Mutating an antibody Fv against a Serratia DUF2528 family protein

The target is a DUF2528 family protein from Serratia: MNTIKWYDIIWEAHEDSPVLTVEIDPAVCTLDTLFGINDAFDHADERLAENDGDLLLTVLKMLGAHCFRQAMNDDWLQAGLYDQFRHGHVDGWPPLDGSCGITIINCDAPSIHYSEMHVSEVAR

The starting Fv, with its heavy and light chains each numbered sequentially: VH: QVQLVQSGAEVKKPGASVKVSCKASGYDFKVHRMHWVRQAPGQGLEWMGETIDLPRRITYNEKFKGKATMTRDTSTSTAYMELSSLRSEDTAVYYCTIKIKGPKDEDYWGQGTLVTVSS VL: DIVMTQTPLSLSVTPGQPASISCRSSQSLYLFGINNGLEWYLQKPGQSPKLLIYKRSNRYSGVPDRFSGSGSGTDFTLKISRVEAEDVGVYYCFQSQFNPRTFGQGTKLEIK

The predicted pose of the binder on its target:
Amino acid sequence: MNTIKWYDIIWEAHEDSPVLTVEIDPAVCTLDTLFGINDAFDHADERLAENDGDLLLTVLKMLGAHCFRQAMNDDWLQAGLYDQFRHGHVDGWPPLDGSCGITIINCDAPSIHYSEMHVSEVAR
Amino acid sequence: QVQLVQSGAEVKKPGASVKVSCKASGYDFKVHRMHWVRQAPGQGLEWMGETIDLPRRITYNEKFKGKATMTRDTSTSTAYMELSSLRSEDTAVYYCTIKIKGPKDEDYWGQGTLVTVSS
Amino acid sequence: DIVMTQTPLSLSVTPGQPASISCRSSQSLYLFGINNGLEWYLQKPGQSPKLLIYKRSNRYSGVPDRFSGSGSGTDFTLKISRVEAEDVGVYYCFQSQFNPRTFGQGTKLEIK
């Protein structure tokens, strides 16, 4: 029952549907760890309730949003995907090198494409 | 407007039980966790525990395990705390409280329920 | 359990003068680089506790700017720049970072 699993977090609304892949070791990534991560950020109770109390799903969505935002930053890409997280340099997150049961395996670098822009005239 | 309205004061004999209620309104009861805090006469505040519906979880301060039982009734938006095997040192005001965390936190307390244990 | 130690336990202050209350935790309140689980409450006589400061330094809605919070790690301070008569009561620090959540012993503030 406590098997290591891989999860894909997908930004489906983005044109390229970028993917973050993580490894979860449930023997180490405990509910207390997941509560600690969710509680570090505003609206923790609401976010958890939106996912019907599924802490892992909640935290993985938060991680996807954060990682894709960082991956669009040239400094993030230049510093390498794991360096900031591996050394605990991201406030509110444990090291994501497996020591807390969460390991980043791969993160696509999303781009802002001009073709995704929509223009409409609005009344003055 | 958020309100937490607690049940009225109780006088109990040693060995009895009491169930304090906390009726919530003005927010989504199922979404937010609730905490219980006690204050013995002339004394400071003590955190007793918290309850949350999603996921269903109760966390007790170890000091109160076996003494306190916290439950929730989502259909009536009411939280309960039952104290069993009452002793004189259980005499205190008991508060329910919630915190809605955001860019600006919101903090709400019930009016308190005095439980007096005397022979 | 994290012990929260307040000093002083009692203050007697002339109106208009400053007051300072110290709160020390028995261990660091950092978790994953965040130290937001430190709060200050005021309990006026006969009332429920009222939040003054959250996230160490953020004033709660309606709290006058003469109240300020500071500190990190294990050492935290509440300051009142000019004490007024309405400030009378018991001040508690509270850590909400780790369970069990714990209050300090309280600091009673009185007017001279």

All structures and binding outcomes here are computed predictions, not measurements.

1. Q: What does heavy P55->I / heavy R57->I / light K55->L do? A: Predicted affinity is far lower, so the starting design stays. Heavy R57 and light K55 originally form salt bridges with target D32 and D42, while heavy P55 rests against target F35, L48 and G53. The mutant cannot be placed reliably. Taking positive charges away from an acidic surface may hurt, but no single mutation can be blamed.

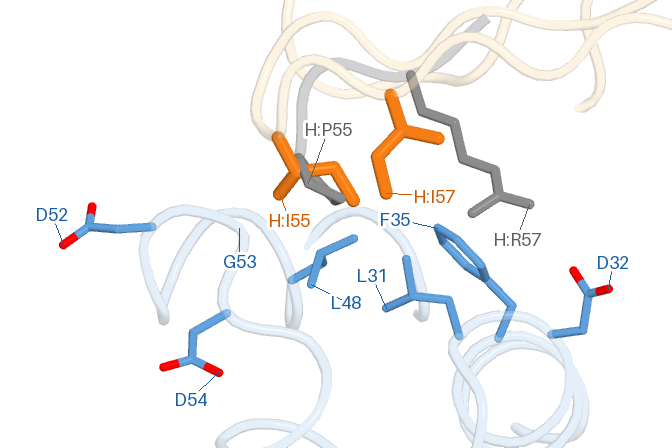
Heavy P55->I / heavy R57->I near target D32, F35 and L48, with old side chains gray, new ones orange and target residues blue. The close-ups each come from a single predicted structure, whose polar contacts are dashed; a bond that most other predictions lack is treated as absent in the text.

2. Q: How does light L31->W, in CDR-L1, fare? A: It is predicted to bind better and becomes the best design so far. Leucine only grazes target G36. Tryptophan lies against target G36, I37 and G92 and hydrogen-bonds to the glycines' backbone, which is plausibly accessible because they lack side chains. Light F32 gives up target G36 and I37 and reaches P95.

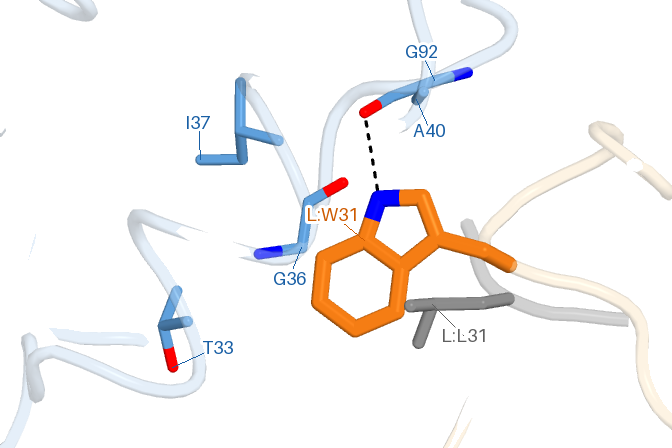
Light L31->W beside target G36, I37 and G92.

3. Q: What about its neighbor, light F32->V? A: The modelled interaction gets much weaker, and phenylalanine stays. Valine keeps the backbone hydrogen bond to target G92 and still meets W93 and P94, but loses P95. A small branched side chain probably covers this nonpolar patch less fully than a ring.

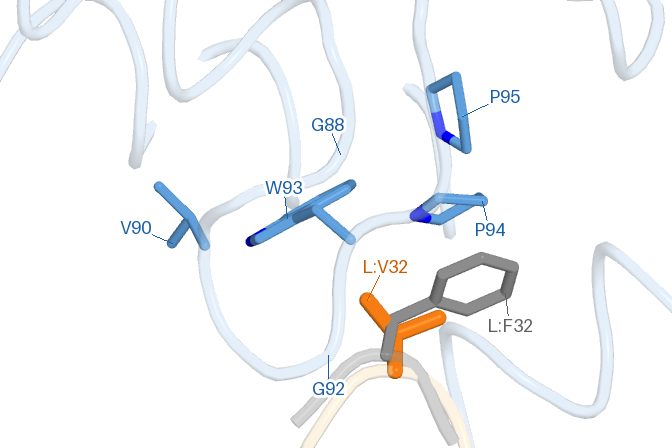
Light F32->V with target G92, W93, P94 and P95.

4. Q: Does heavy G102->A, in CDR-H3, change anything? A: Predicted affinity is about the same, so glycine remains. Glycine brushes target D42, H43 and E46, and alanine brushes only D42 and H43. The added methyl finds no firm contact.

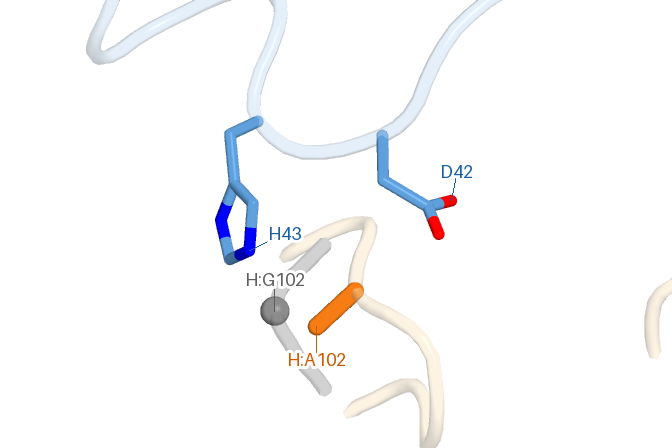
Heavy G102->A near target D42 and H43, with the old binder overlaid on the new pose.

5. Q: What comes of heavy I100->F in the same loop? A: The predicted effect is positive, and the mutation is carried forward. Both side chains merely skim target D45, so direct contacts do not explain the gain. Heavy I52 newly meets target F35, which may reflect an indirect adjustment of the loops.

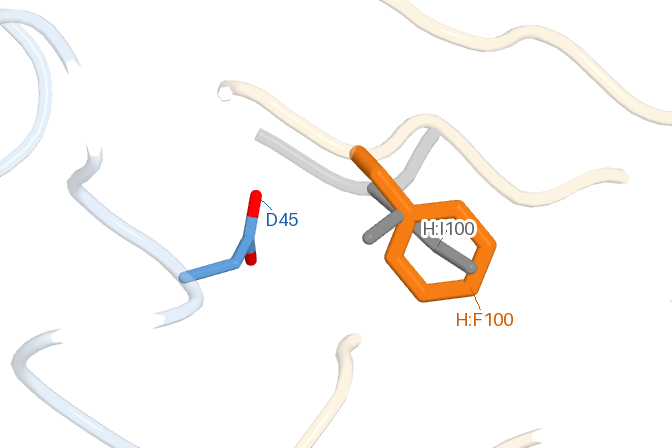
Heavy I100->F beside target D45.

6. Q: What happens with light W31->T / light F32->V / light N36->V? A: This candidate is predicted to bind far worse and is dropped. Light W31 and F32 had covered the target around G36 and G92 to P95, with light N36 just reaching target A40. The new contacts are too uncertain to read. Losing both rings is a likely cause, given candidate 3.

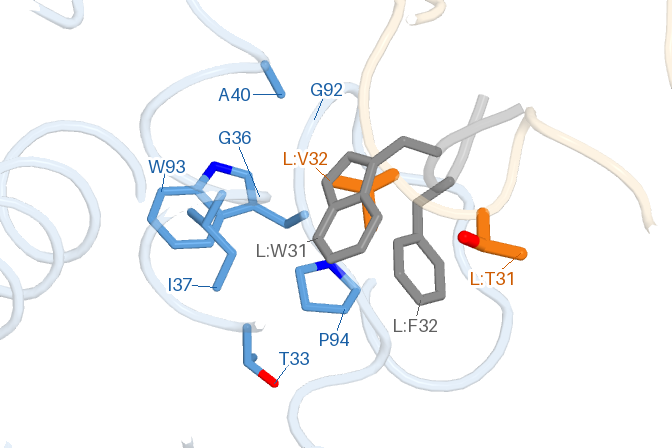
Light W31->T / light F32->V near target G36, I37, G92 and W93.

7. Q: And light F32->Y? A: The predicted effect is neutral, and phenylalanine is retained. Tyrosine makes the same backbone hydrogen bond to target G92 and covers the same stretch through P95. Its hydroxyl appears to add nothing to what the ring provides.

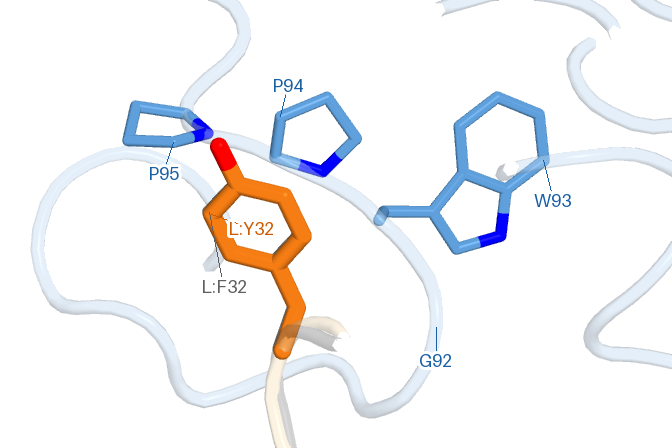
Light F32->Y against target G92 through P95.

8. Q: How does heavy D28->T / heavy P103->S / light G33->K compare? A: Predicted affinity is higher, and all three join the best design so far. Light G33 hardly reached target D91, whereas lysine lies along it and hydrogen-bonds to the backbone of target G88. Heavy S103 touches target H43 more lightly than proline did, and heavy G102 gains a backbone hydrogen bond there. Heavy V31 picks up target D52, while heavy I52 leaves target F35. Heavy position 28 has no lasting contact either way. A more positive binder may suit this acidic target, but the credit cannot be divided.

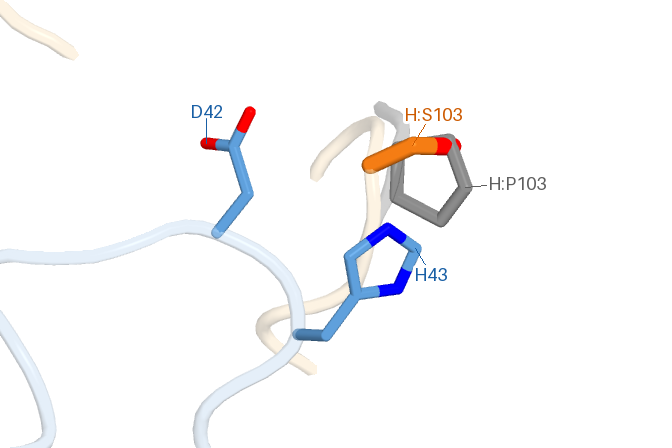
Heavy P103->S near target D42 and H43.

9. Q: What does light F32->Y do in this new background? A: The modelled interaction is essentially unchanged, so the mutation is not kept. Either ring spans target G92 to P95, with the backbone hydrogen bond intact.

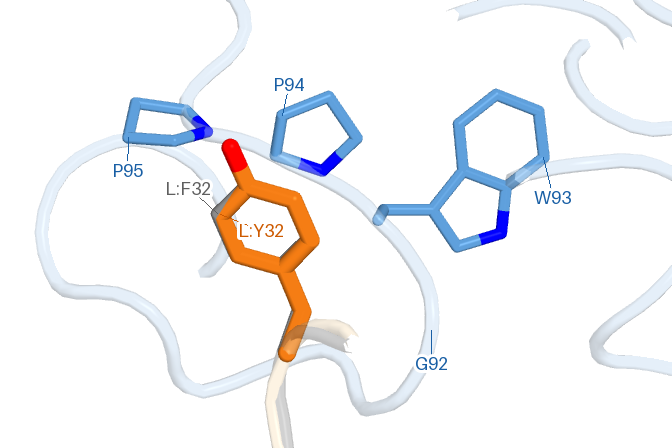
Light F32->Y alongside target G92, W93, P94 and P95.

10. Q: What is the effect of heavy H32->Y, in CDR-H1? A: Predicted affinity is lower, and histidine stays. Tyrosine keeps the contact with target D45 and adds a hydrogen bond to E46. However, heavy V31, L54 and P55 lose touch with target D52, G53 and L55, respectively. The larger ring may gain its bond by unseating other residues.

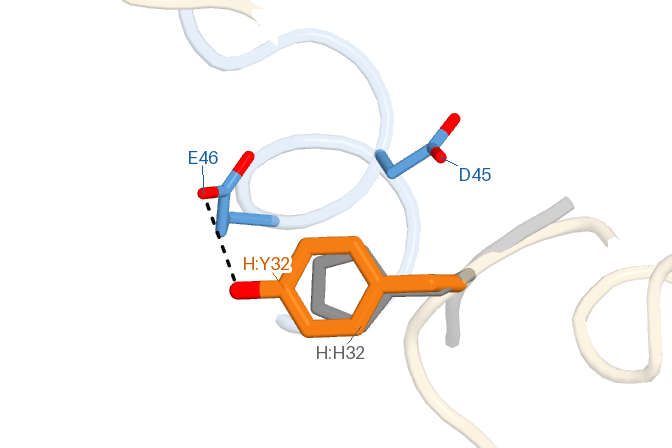
Heavy H32->Y near target D45 and E46, with the old binder overlaid on the new pose.

11. Q: How does heavy K101->Q turn out? A: It is predicted to bind about equally well, and lysine remains. Glutamine loses contact with target D39 but keeps A44, and the backbone-to-backbone hydrogen bonds shift from target A44 and D45 to D45 and E46. This position seems to work more through its main chain than its charge.

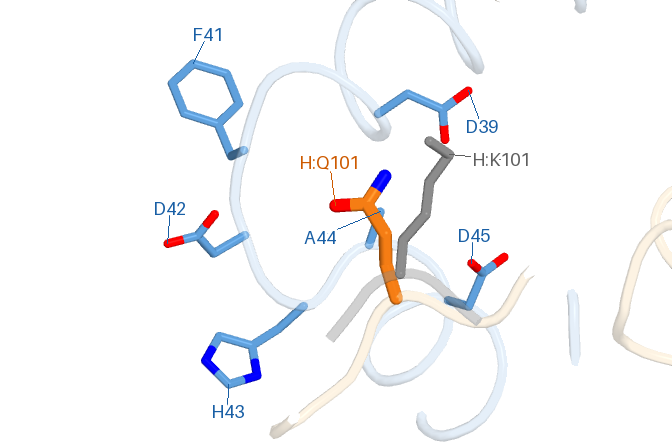
Heavy K101->Q among target D39, H43, A44 and D45.

12. Q: What follows from light Y30->L / light F32->Y / light F98->Q? A: Predicted affinity holds level, and none is adopted. Light positions 30 and 98 make no persistent target contact before or after. Light Y32 retains target G92, W93 and P94 but not P95, suggesting that losing P95 alone does not explain candidate 3.

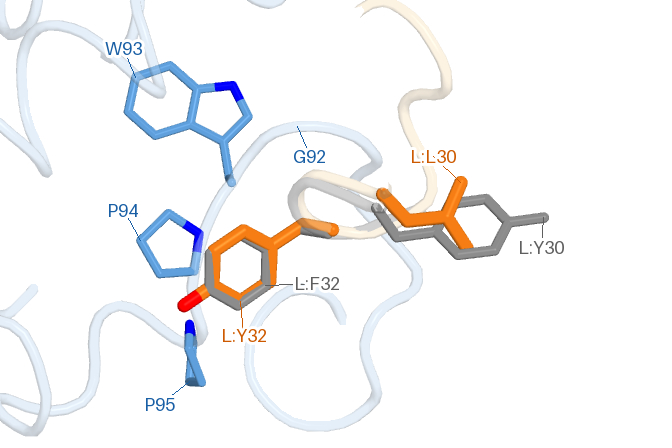
Light Y30->L / light F32->Y with target G92 through P95.

13. Q: What about heavy V31->N? A: The predicted effect is negative, so valine stays. Valine nestles against target A49, D52 and G53, while asparagine keeps only A49. Nearby contacts also shift, with heavy H32 losing target D45. A polar amide probably fits this spot less well than a compact nonpolar group.

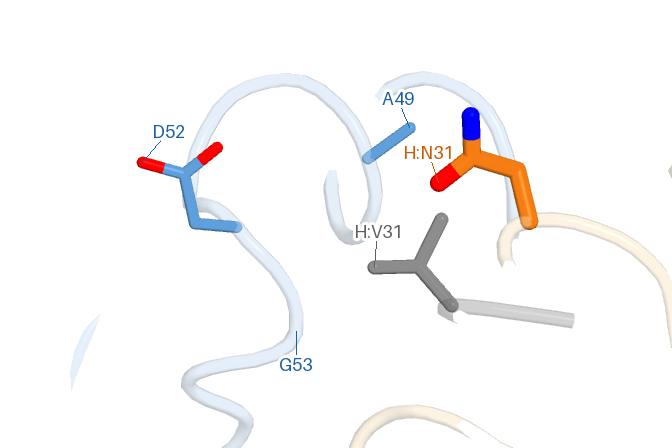
Heavy V31->N beside target A49, D52 and G53.

14. Q: Does heavy S103->R make a difference? A: The modelled interaction is about as strong as before, and serine is kept. Serine skims target D42 and H43. Arginine leans more firmly on H43 but forms no salt bridge with D42, so its charge appears to go unused.

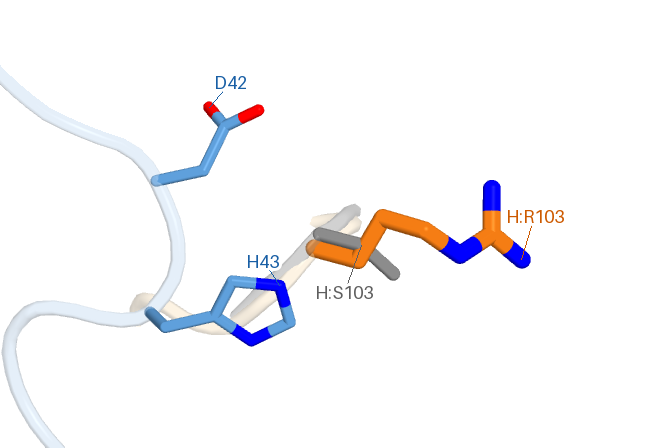
Heavy S103->R near target D42 and H43.

15. Q: How does heavy R57->Y, in CDR-H2, perform? A: Predicted affinity is roughly unchanged, leaving arginine in place. Both residues lie against target L31 and F35, and tyrosine replaces the salt bridge to target D32 with a hydrogen bond. A large side chain with a polar tip may be enough here.

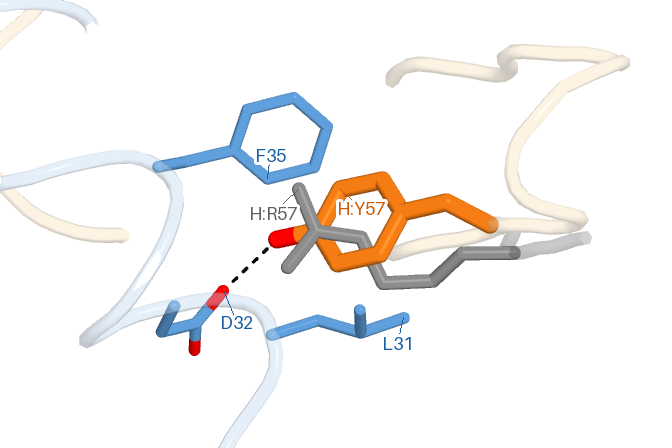
Heavy R57->Y with target L31, D32 and F35.

16. Q: What does light N36->W do? A: The predicted effect is neutral, so asparagine remains. Asparagine scarcely reaches target A40, whereas tryptophan settles against A40 and F41. The contacts do not explain why this brings no benefit.

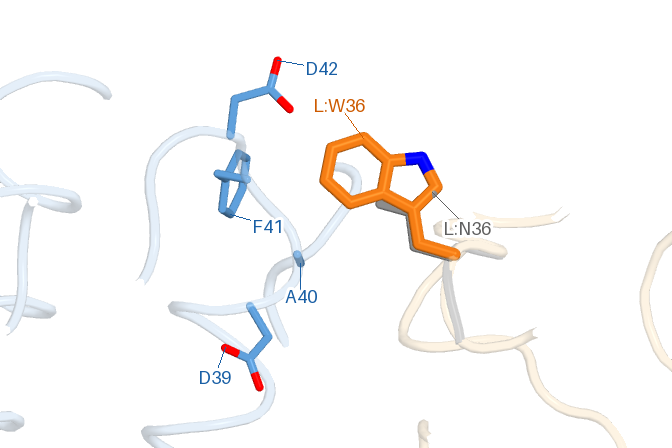
Light N36->W near target A40 and F41.

17. Q: What happens with light W31->F? A: The candidate is predicted to bind worse, and tryptophan stays. Phenylalanine still covers target G36 and I37 but loses T33, G92 and the hydrogen bonds to the target backbone. Like leucine, it is smaller than tryptophan and lacks the indole NH, and either difference could matter.

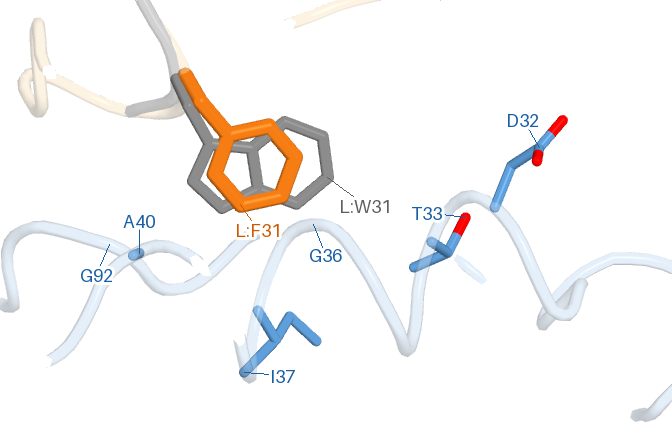
Light W31->F beside target T33, G36, I37 and G92.

The best design overall is candidate 8, which carries heavy D28->T / heavy I100->F / heavy P103->S / light L31->W / light G33->K. It is predicted to bind far better than the start, and its interface is modelled with confidence.

Its sequence: VH: QVQLVQSGAEVKKPGASVKVSCKASGYTFKVHRMHWVRQAPGQGLEWMGETIDLPRRITYNEKFKGKATMTRDTSTSTAYMELSSLRSEDTAVYYCTIKFKGSKDEDYWGQGTLVTVSS VL: DIVMTQTPLSLSVTPGQPASISCRSSQSLYWFKINNGLEWYLQKPGQSPKLLIYKRSNRYSGVPDRFSGSGSGTDFTLKISRVEAEDVGVYYCFQSQFNPRTFGQGTKLEIK

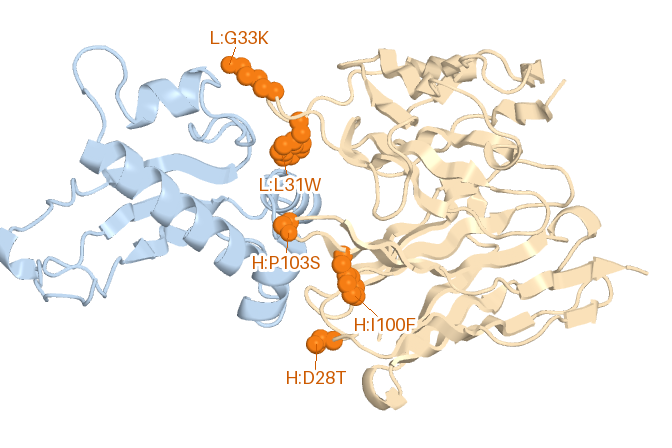
The final complex, with the target pale blue, the binder pale orange and side chains that differ from the start as orange spheres.

For this target, the predictions favor neighboring aromatic residues in CDR-L1. Light position 31 does best with tryptophan, which spans target G36, I37 and G92 and hydrogen-bonds to the backbone. Light position 32 takes phenylalanine or tyrosine against target W93 and P94.

On the heavy chain, they favor compact, nonpolar V31 near target A49, and histidine over tyrosine at position 32. Heavy position 57 accepts arginine or tyrosine, lying against target F35 with a polar tip toward D32, while heavy 101 and 102 supply backbone hydrogen bonds to target H43 through D45. Heavy R33 and light K55 pair with target D39 and D42, though neither was tested alone. Heavy F100 is favored for unclear reasons, and heavy T28, heavy S103 and light K33 are supported only as a group.

The predictions argue against shrinking the CDR-L1 rings at light 31 and 32, putting asparagine at heavy 31, or replacing heavy P55, heavy R57 and light K55 together with branched nonpolar residues. Extra contact alone, as at light 36 or heavy 103, does not ensure higher predicted affinity.